Q: The target is a YCII-related domain-containing protein from Alphaproteobacteria, and the binder is an antibody Fv.

Target sequence: MAKFVLTFEDARQPNSPEAGQQQMSDYRDWLAGLGDMLVMRQLVSPQTRVVTDQGVRDAGPGGIMGFLKIEAENMEAAIAFAQQWPFLAMGTMRVAEAMDVPT

Starting Fv: VH: QVQLVQSGAEVKKPGSSVKVSCKASGYTLDLNKANWVRQAPGQGLEWMGRVNSDVDLEDYAEKFKKRVTITADKSTSTAYMELSSLRSEDTAVYYCARYAKGSPALKYWGQGTLVTVSS VL: EIVLTQSPDFQSVTPKEKVTITCSANSALNNLYWYQQKPDQSPKLWVHGVSNLESGVPSRFSGSGSGTDFTLTINSLEAEDAATYYCHHTQKLPLTFGGGTKVEIK

The predicted pose of the binder on its target:
């Protein structure tokens, strides 16, 4: 078993309260399908700021929307669950294996 | 290896509450992630809800949402299901169930707790 | 809510004959699980991921299907296979079970 970080990017805001409710329902259904795989979850504010050695700016479209940490057998298994994410038509998911870093 | 042991059978009056416990033995899995499923006499399996205390998730079937509370105590590896405002239709065997490691499949099941609600 | 409809509700089958149990969903599923339950016992996970037998499940069992239609097959029924079989999904809340198929020895 290994751990993976899944980041949610580029998801568009819903056009109505009903569309927003449906998106949250779809997200909760997807989370339910993870079962014991789910280690950590976090959604974030749509306001993403970018900091470089050149200064601070707004990210514009394609900001960070949230992340999960999951436990899966391997990268292929993690990708299989990421492929079931209901918002792939309007957002992007990055899948990365988590590393243990000595403190 | 993993055993889920539930509290004993209970007889309750309508309008009362019941709290069923489920304890994991063995060293490989905890009950911070627990599901509860019931089965009325001669009937099928009915999912009631689940908890995942590691990520602050609780989900309940709509039928039970106002009457059921599922909790977990990490320090004792024990999960609980409390069902309030009992009716005769709540007479059933109540099972706790735990995911297989790294999977959404419900692999480990308690022995079941018969709750009888009689007027 | 995803409704799982099993058929038949009940079968009485001569030993060594084939048993076929179907599970139909009202929307497409990526996975399906099967449970075996004997009288006065807890359900046992029997098949996961549509077709993957759990450890200790005899090879006479097989699962198949995709989309909305799934099948559990016992190629040659043995006495110890008499039980009720349930299909189950975890794709959408609430996590529902089929109504069950009781299999008896004739």
């Amino acid at each position: 078993m290994a751990k993976f970080v899944l980041t949610f990017e580029d998801a568009r805001q819903p056009n109505s309260p009903e569309a927003g409710q449906q998106q949250m329902s779809d997200y909760r259904d997807w989370l339910a399908g993870l079962g014991d795989m789910l280690v950590m979850r976090q959604l974030v504010s749509p306001q993403t700021r970018v900091v470089t050695d050149q200064g601070v700016r707004d990210a514009g479209p394609g900001g960070i929307m949230g992340f999960l940490k999951i436990e899966a057998e391997n990268m292929e298994a993690a990708i299989a669950f990421a492929q079931q994410w209901p918002f792939l038509a309007m957002g992007t998911m990055r899948v990365a294996e988590a590393m243990d870093v000595p403190t | 290896q993993v055993q889920l042991v539930q509290s004993g059978a209970e007889v309750k009056k309508p309008g009362s509450s019941v709290k069923v416990s489920c304890k994991a033995s063995g060293y490989t899995l905890d009950l911070n992630k627990a599901n509860w499923v019931r089965q009325a006499p001669g009937q099928g399996l009915e999912w009631m809800g689940r908890v995942n205390s590691d990520v602050d998730l609780e989900d309940y079937a709509e039928k039970f949402k106002k009457r059921v509370t599922i909790t977990a105590d990490k320090s004792t590896s024990t999960a609980y299901m409390e069902l309030s405002s009992l009716r005769s239709e709540d007479t059933a065997v109540y099972y706790c169930a735990r995911y297989a490691k790294g999977s959404p499949a419900l692999k480990y099941w308690g022995q079941g707790t018969l709750v009888t609600v009689s007027s | 809510e995803i409704v799982l409809t099993q058929s038949p509700d009940f079968q009485s089958v001569t030993p060594k004959e084939k048993v076929t149990i179907t599970c139909s969903a009202n929307s497409a599923l990526n996975n399906l699980y099967w449970y075996q339950q004997k009288p006065d016992q807890s359900p046992k996970l029997w098949v996961h991921g549509v077709s993957n037998l759990e450890s200790g499940v005899p090879s006479r069992f097989s699962g198949s299907g995709s989309g909305t239609d799934f099948t559990l097959t016992i190629n040659s029924l043995e006495a110890e296979d008499a039980a009720t079989y349930y299909c189950h999904h975890t794709q959408k809340l609430p996590l529902t079970f089929g109504g069950g198929t009781k299999v008896e020895i004739k």

Where is the site?

A: It centers on the target's helix from Arg28 to Leu34 and the following loop and strand, through Arg41. Binder residues carry H: or L: for the heavy or light chain, target residues have no prefix, and numbering is sequential along each chain. All structures and binding effects are computed, with none tested experimentally.

Q: Each round mutates the reference, the best design so far. Is H:Gly102→Ala predicted to strengthen or weaken binding?

A: Neither; predicted binding stays about the same. This CDR-H3 position keeps its backbone hydrogen bond to Asp36, and alanine adds contact with Met1 and Glu71 to no evident benefit. The starting design remains the reference, since only improvements carry forward.

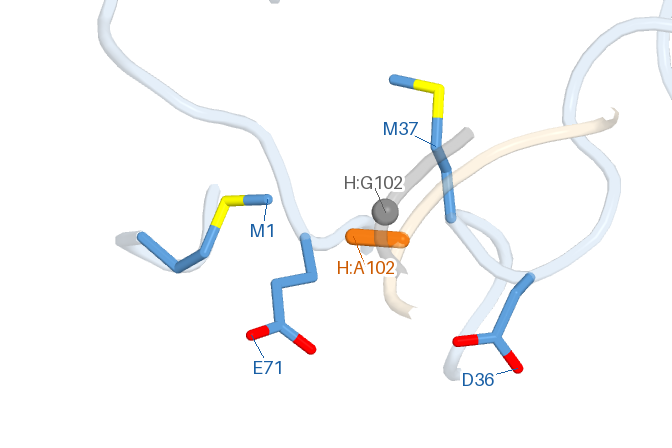
H:Gly102→Ala is shown with the old residue gray, the new one orange, and target residues Met1, Asp36, Met37 and Glu71 blue. Only one of the repeated predictions is pictured each time, with dashes for its possible hydrogen bonds; the description keeps to bonds found in a majority of the models.

Q: Does L:Leu93→Pro lose affinity?

A: Yes, predicted affinity drops. In CDR-L3, leucine rests against Arg28 and Ala32 while its backbone hydrogen-bonds to Asp29. Proline touches Asp29 and Ala32 but loses Arg28 and that bond, perhaps because its ring constrains the backbone and removes the amide hydrogen.

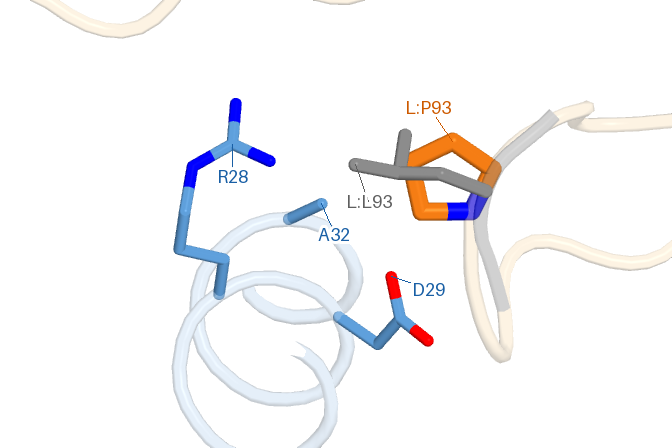
L:Leu93→Pro appears beside the target's Arg28, Asp29 and Ala32.

Q: What's the expected effect of H:Arg50→Asn?

A: Neutral. This CDR-H2 arginine only grazes Leu31 and Ala32, so there seems little to lose. Asparagine makes no lasting contact, though the light chain picks up contacts with Gln84 and Gly33.

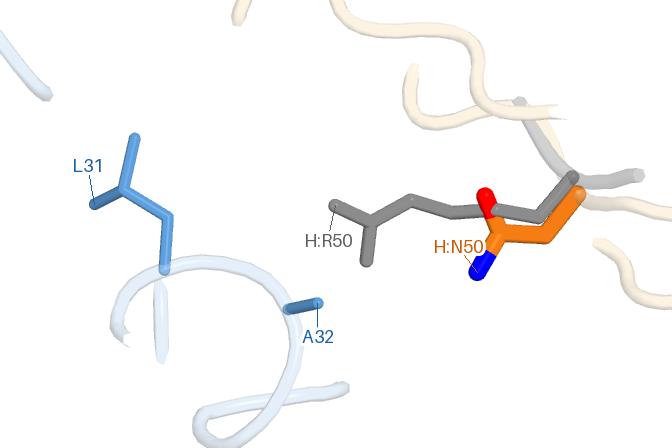
H:Arg50→Asn is drawn with the target's Leu31 and Ala32.

Q: Is the L:Leu93→Phe variant a stronger binder?

A: No, it is predicted to bind about as well. Phenylalanine preserves the Arg28 and Ala32 contacts and the bond to Asp29, suggesting that another large hydrophobic side chain can do leucine's job.

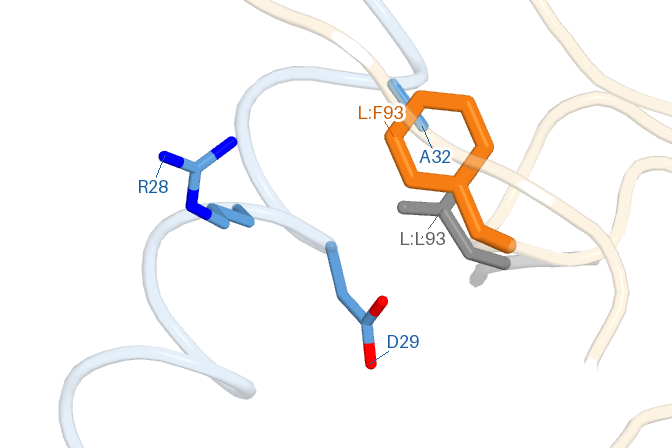
L:Leu93→Phe is shown near the target's Arg28, Asp29 and Ala32.

Q: Is L:Leu93→Gln an improvement or a regression?

A: A large predicted regression. No reliable bound arrangement emerges, so its contacts are unknown. A polar amide may be a poor substitute for leucine against Ala32 and the hydrocarbon stretch of Arg28.

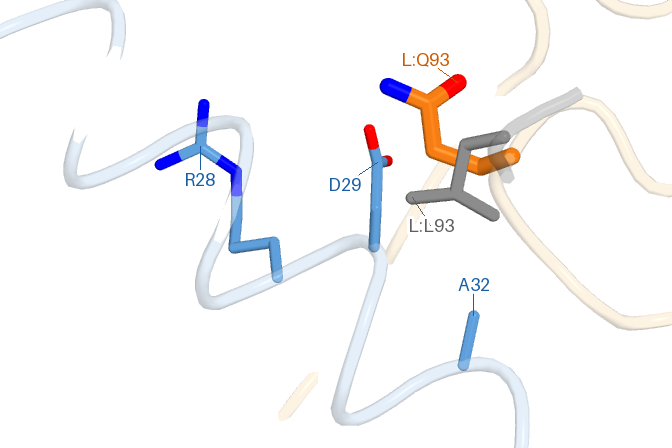
The target's Arg28, Asp29 and Ala32 accompany L:Leu93→Gln.

Q: Does H:Ser103→Lys strengthen or weaken binding?

A: It is predicted to weaken it. The main-chain hydrogen bond between this CDR-H3 position and Asp36 survives, and L:Asn30 gains contact with Gln84, but H:Lys33 no longer nestles against Asp36. The longer side chain may disturb the fit there.

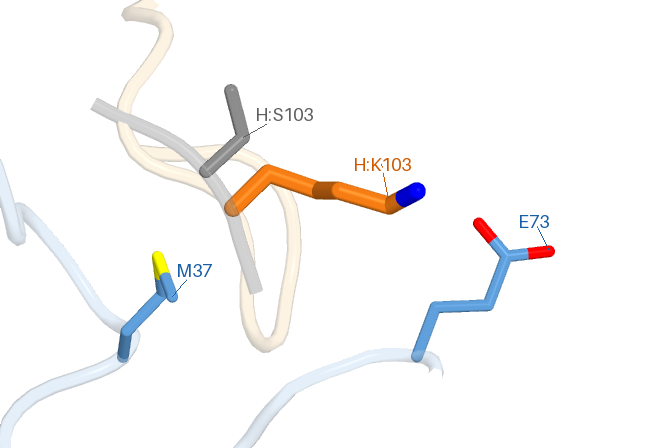
H:Ser103→Lys appears with the target's Met37 and Glu73.

Q: Does H:Ser103→Leu cost affinity?

A: Yes, the predicted loss is large. Where serine bonds to the Asp36 backbone, leucine yields no trustworthy model of the complex. Both charged and hydrophobic replacements suffer, which suggests that bulk is the problem.

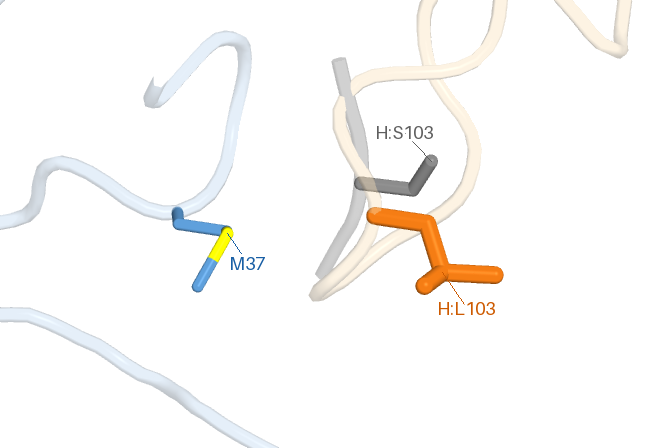
H:Ser103→Leu is drawn beside the target's Met37.

Q: What's the modeled effect of L:Leu93→Val?

A: Negative. Valine merely brushes Asp29 and Ala32, losing Arg28 and the hydrogen bond; it is hydrophobic but probably too short. Elsewhere, L:Thr90 gains a backbone bond with Gly33, while H:Leu57 loses contact with Arg41.

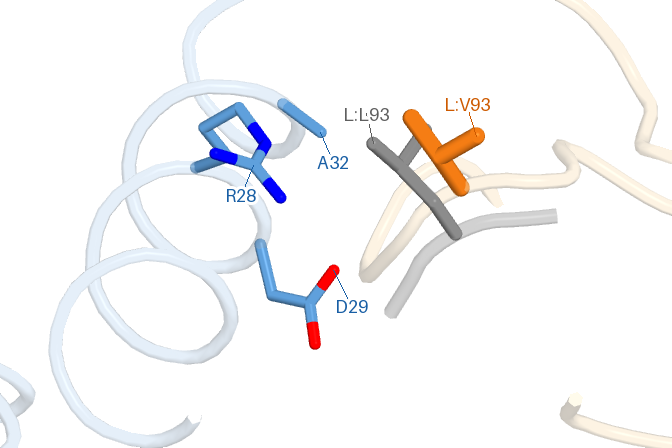
L:Leu93→Val is shown with the target's Arg28, Asp29 and Ala32.

Q: Does L:Asn30→Lys make a stronger binder?

A: No, computed binding is similar. This CDR-L1 asparagine hardly reaches Gln84, on another helix of the target. Lysine lies against it, but that contact alone is apparently not enough.

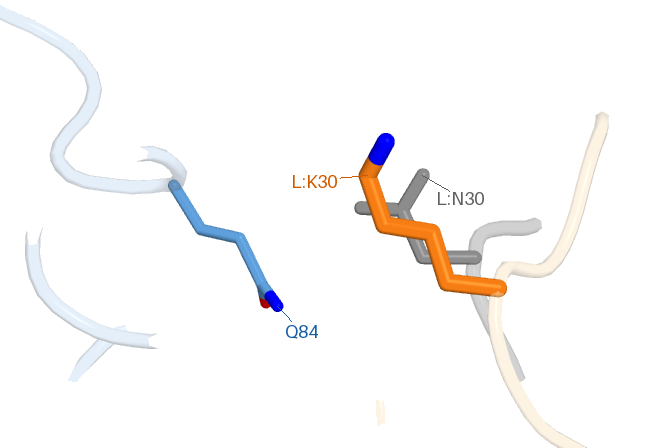
L:Asn30→Lys appears next to the target's Gln84.

Q: Is H:Arg98→Glu a step forward or back?

A: A step back in predicted binding. Arginine, at the base of CDR-H3, forms a salt bridge with Asp36. The variant cannot be placed with confidence, but glutamate would plausibly turn that attraction into repulsion.

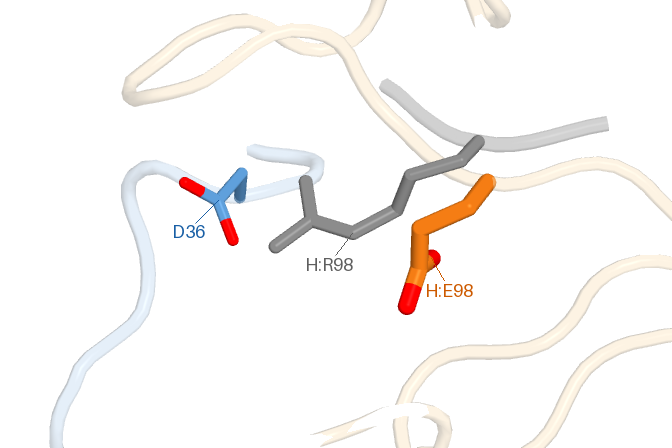
H:Arg98→Glu is drawn with the target's Asp36.

Q: Should H:Asp59→Asn strengthen or weaken binding?

A: It is predicted to weaken it greatly. This CDR-H2 aspartate forms a salt bridge with Arg28, and with asparagine the binding geometry becomes uncertain. The two side chains are nearly the same size, which points to the missing charge.

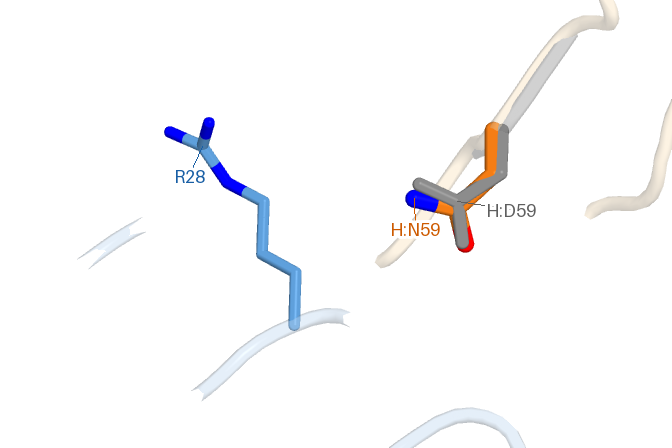
H:Asp59→Asn is shown beside the target's Arg28.

Q: Does H:Arg50→Leu lose affinity?

A: No, predicted affinity is preserved. Leucine skims Ala32 much as arginine does, though H:Leu57 loses its Arg41 contact. Taken with the asparagine result, this suggests a tolerant position.

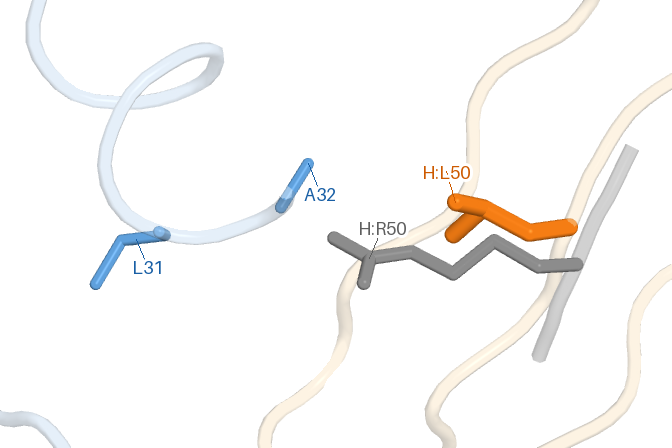
The target's Leu31 and Ala32 appear with H:Arg50→Leu.

Q: How does L:Asn30→His affect predicted binding?

A: Positively. Histidine turns a glancing touch on Gln84 into close packing, and L:Thr90 gains a main-chain hydrogen bond with Gly33. Both contacts also arise in variants that bring no gain, so the fit of the compact, rigid ring may be what counts. This variant becomes the reference.

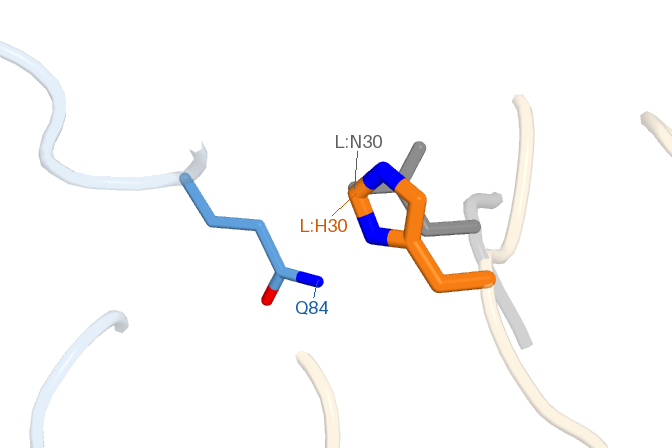
L:Asn30→His is drawn near the target's Gln84.

Q: Does adding L:Leu95→Trp give a stronger binder?

A: Yes, it is predicted to be stronger. This CDR-L3 leucine scarcely meets Ala32, whereas tryptophan sits against it, probably filling space beside the small alanine. H:Arg50 also closes on Ala32, and H:Lys33 hydrogen-bonds to the Asp36 backbone, although the L:Thr90 bond is lost. The mutation joins L:His30 in the reference.

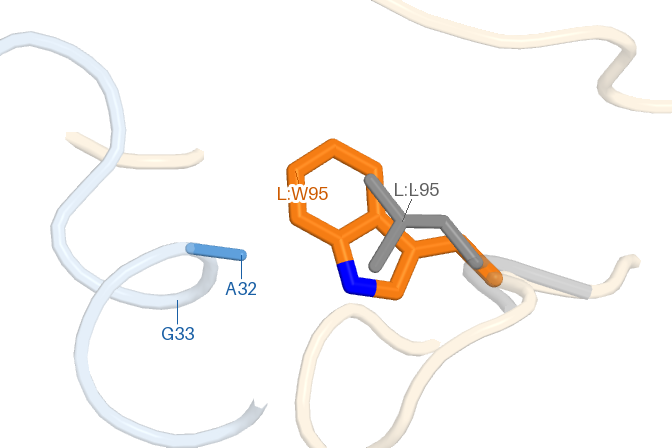
L:Leu95→Trp appears with the target's Ala32 and Gly33.

Q: Is L:Leu93→Ser an improvement or a regression against that reference?

A: A steep regression in the predictions, with no dependable bound structure. Small, polar serine presumably cannot replace leucine's packing against Arg28 and Ala32.

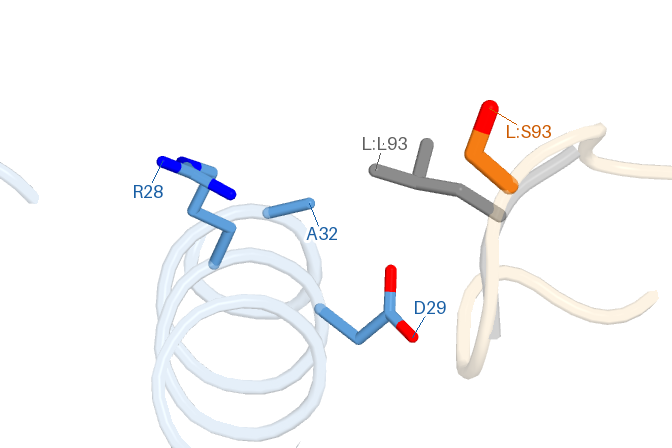
L:Leu93→Ser is shown alongside the target's Arg28, Asp29 and Ala32.

Q: Does H:Lys101→Gln strengthen or weaken binding?

A: Neither; modeled binding is about level, so lysine stays. Glutamine gives up a CDR-H3 salt bridge to Glu71 and only grazes Met1, Asp36 and Glu71, while H:Lys33 loses its bond to the Asp36 backbone. This bridge appears to matter less than those to Arg28 and Asp36.

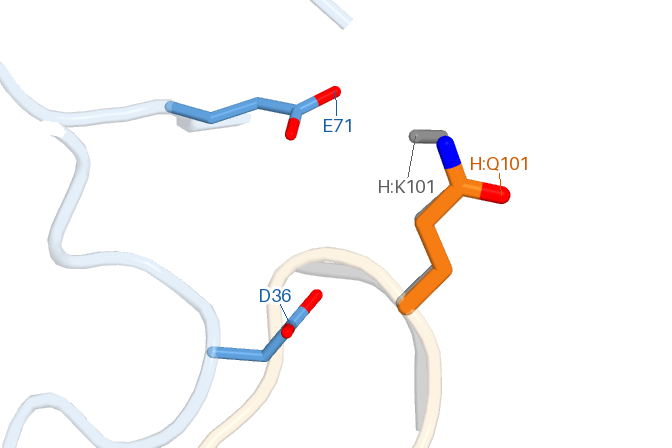
H:Lys101→Gln is drawn with the target's Asp36 and Glu71.

Q: Does H:Leu106→Ile lose affinity?

A: No, it gains predicted affinity and becomes the reference. Neither side chain holds a contact with the target, so direct contacts don't explain it. H:Pro104 now settles against Met37, while H:Lys33 loses its bond to the Asp36 backbone. Isoleucine's different branching may subtly reshape CDR-H3, where it sits.

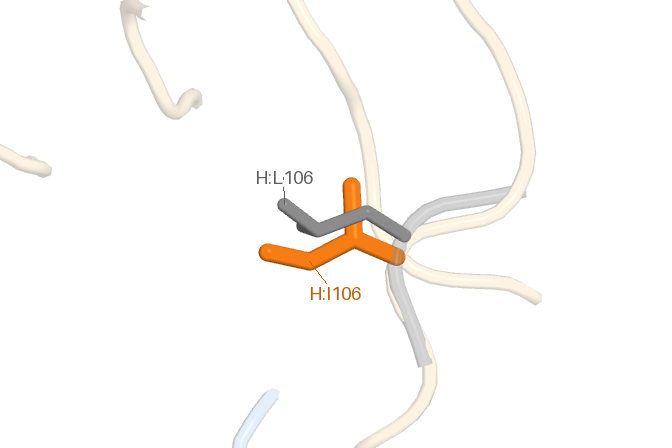
H:Leu106→Ile is shown with no target residue close enough to draw.

Q: Which design is best overall?

A: The one combining L:Asn30→His, L:Leu95→Trp and H:Leu106→Ile. Its predicted binding is far better than the starting design's, with moderate confidence in the modeled interface.

Final Fv: VH: QVQLVQSGAEVKKPGSSVKVSCKASGYTLDLNKANWVRQAPGQGLEWMGRVNSDVDLEDYAEKFKKRVTITADKSTSTAYMELSSLRSEDTAVYYCARYAKGSPAIKYWGQGTLVTVSS VL: EIVLTQSPDFQSVTPKEKVTITCSANSALHNLYWYQQKPDQSPKLWVHGVSNLESGVPSRFSGSGSGTDFTLTINSLEAEDAATYYCHHTQKLPWTFGGGTKVEIK

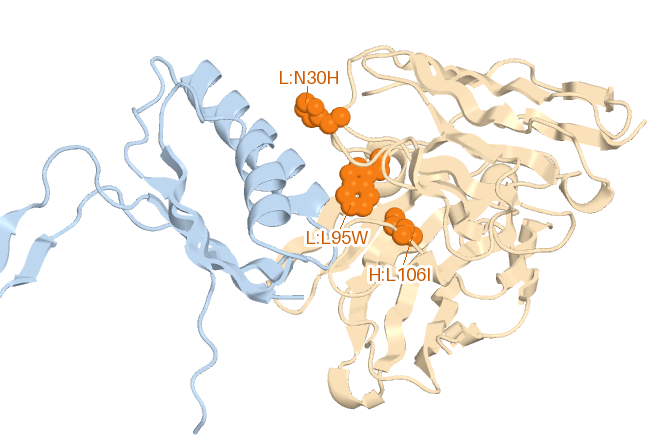
The final complex is shown with the target pale blue, the binder pale orange and the mutated side chains as orange spheres.

Q: What does this target want from a binder?

A: The predictions favor complementary charges at two points: an acid at H:59 for Arg28, and a base at H:98 for Asp36, which also pairs with H:Lys33. Backbone hydrogen bonds tie H:Gly102 and H:Ser103 to Asp36, and H:Val55 and H:Asp56 to Arg41. H:Val55, H:Leu57 and H:Tyr99 supply packing, though no round probes them.

Around Ala32, the predictions favor large hydrophobic side chains: leucine or phenylalanine at L:93 and tryptophan at L:95. They also prefer histidine at L:30 against Gln84 and isoleucine at H:106 behind the interface, while H:50 and H:101 tolerate the replacements tried. They disfavor neutralizing H:59, reversing the charge at H:98, adding bulk at H:103, and placing short or polar residues or proline at L:93.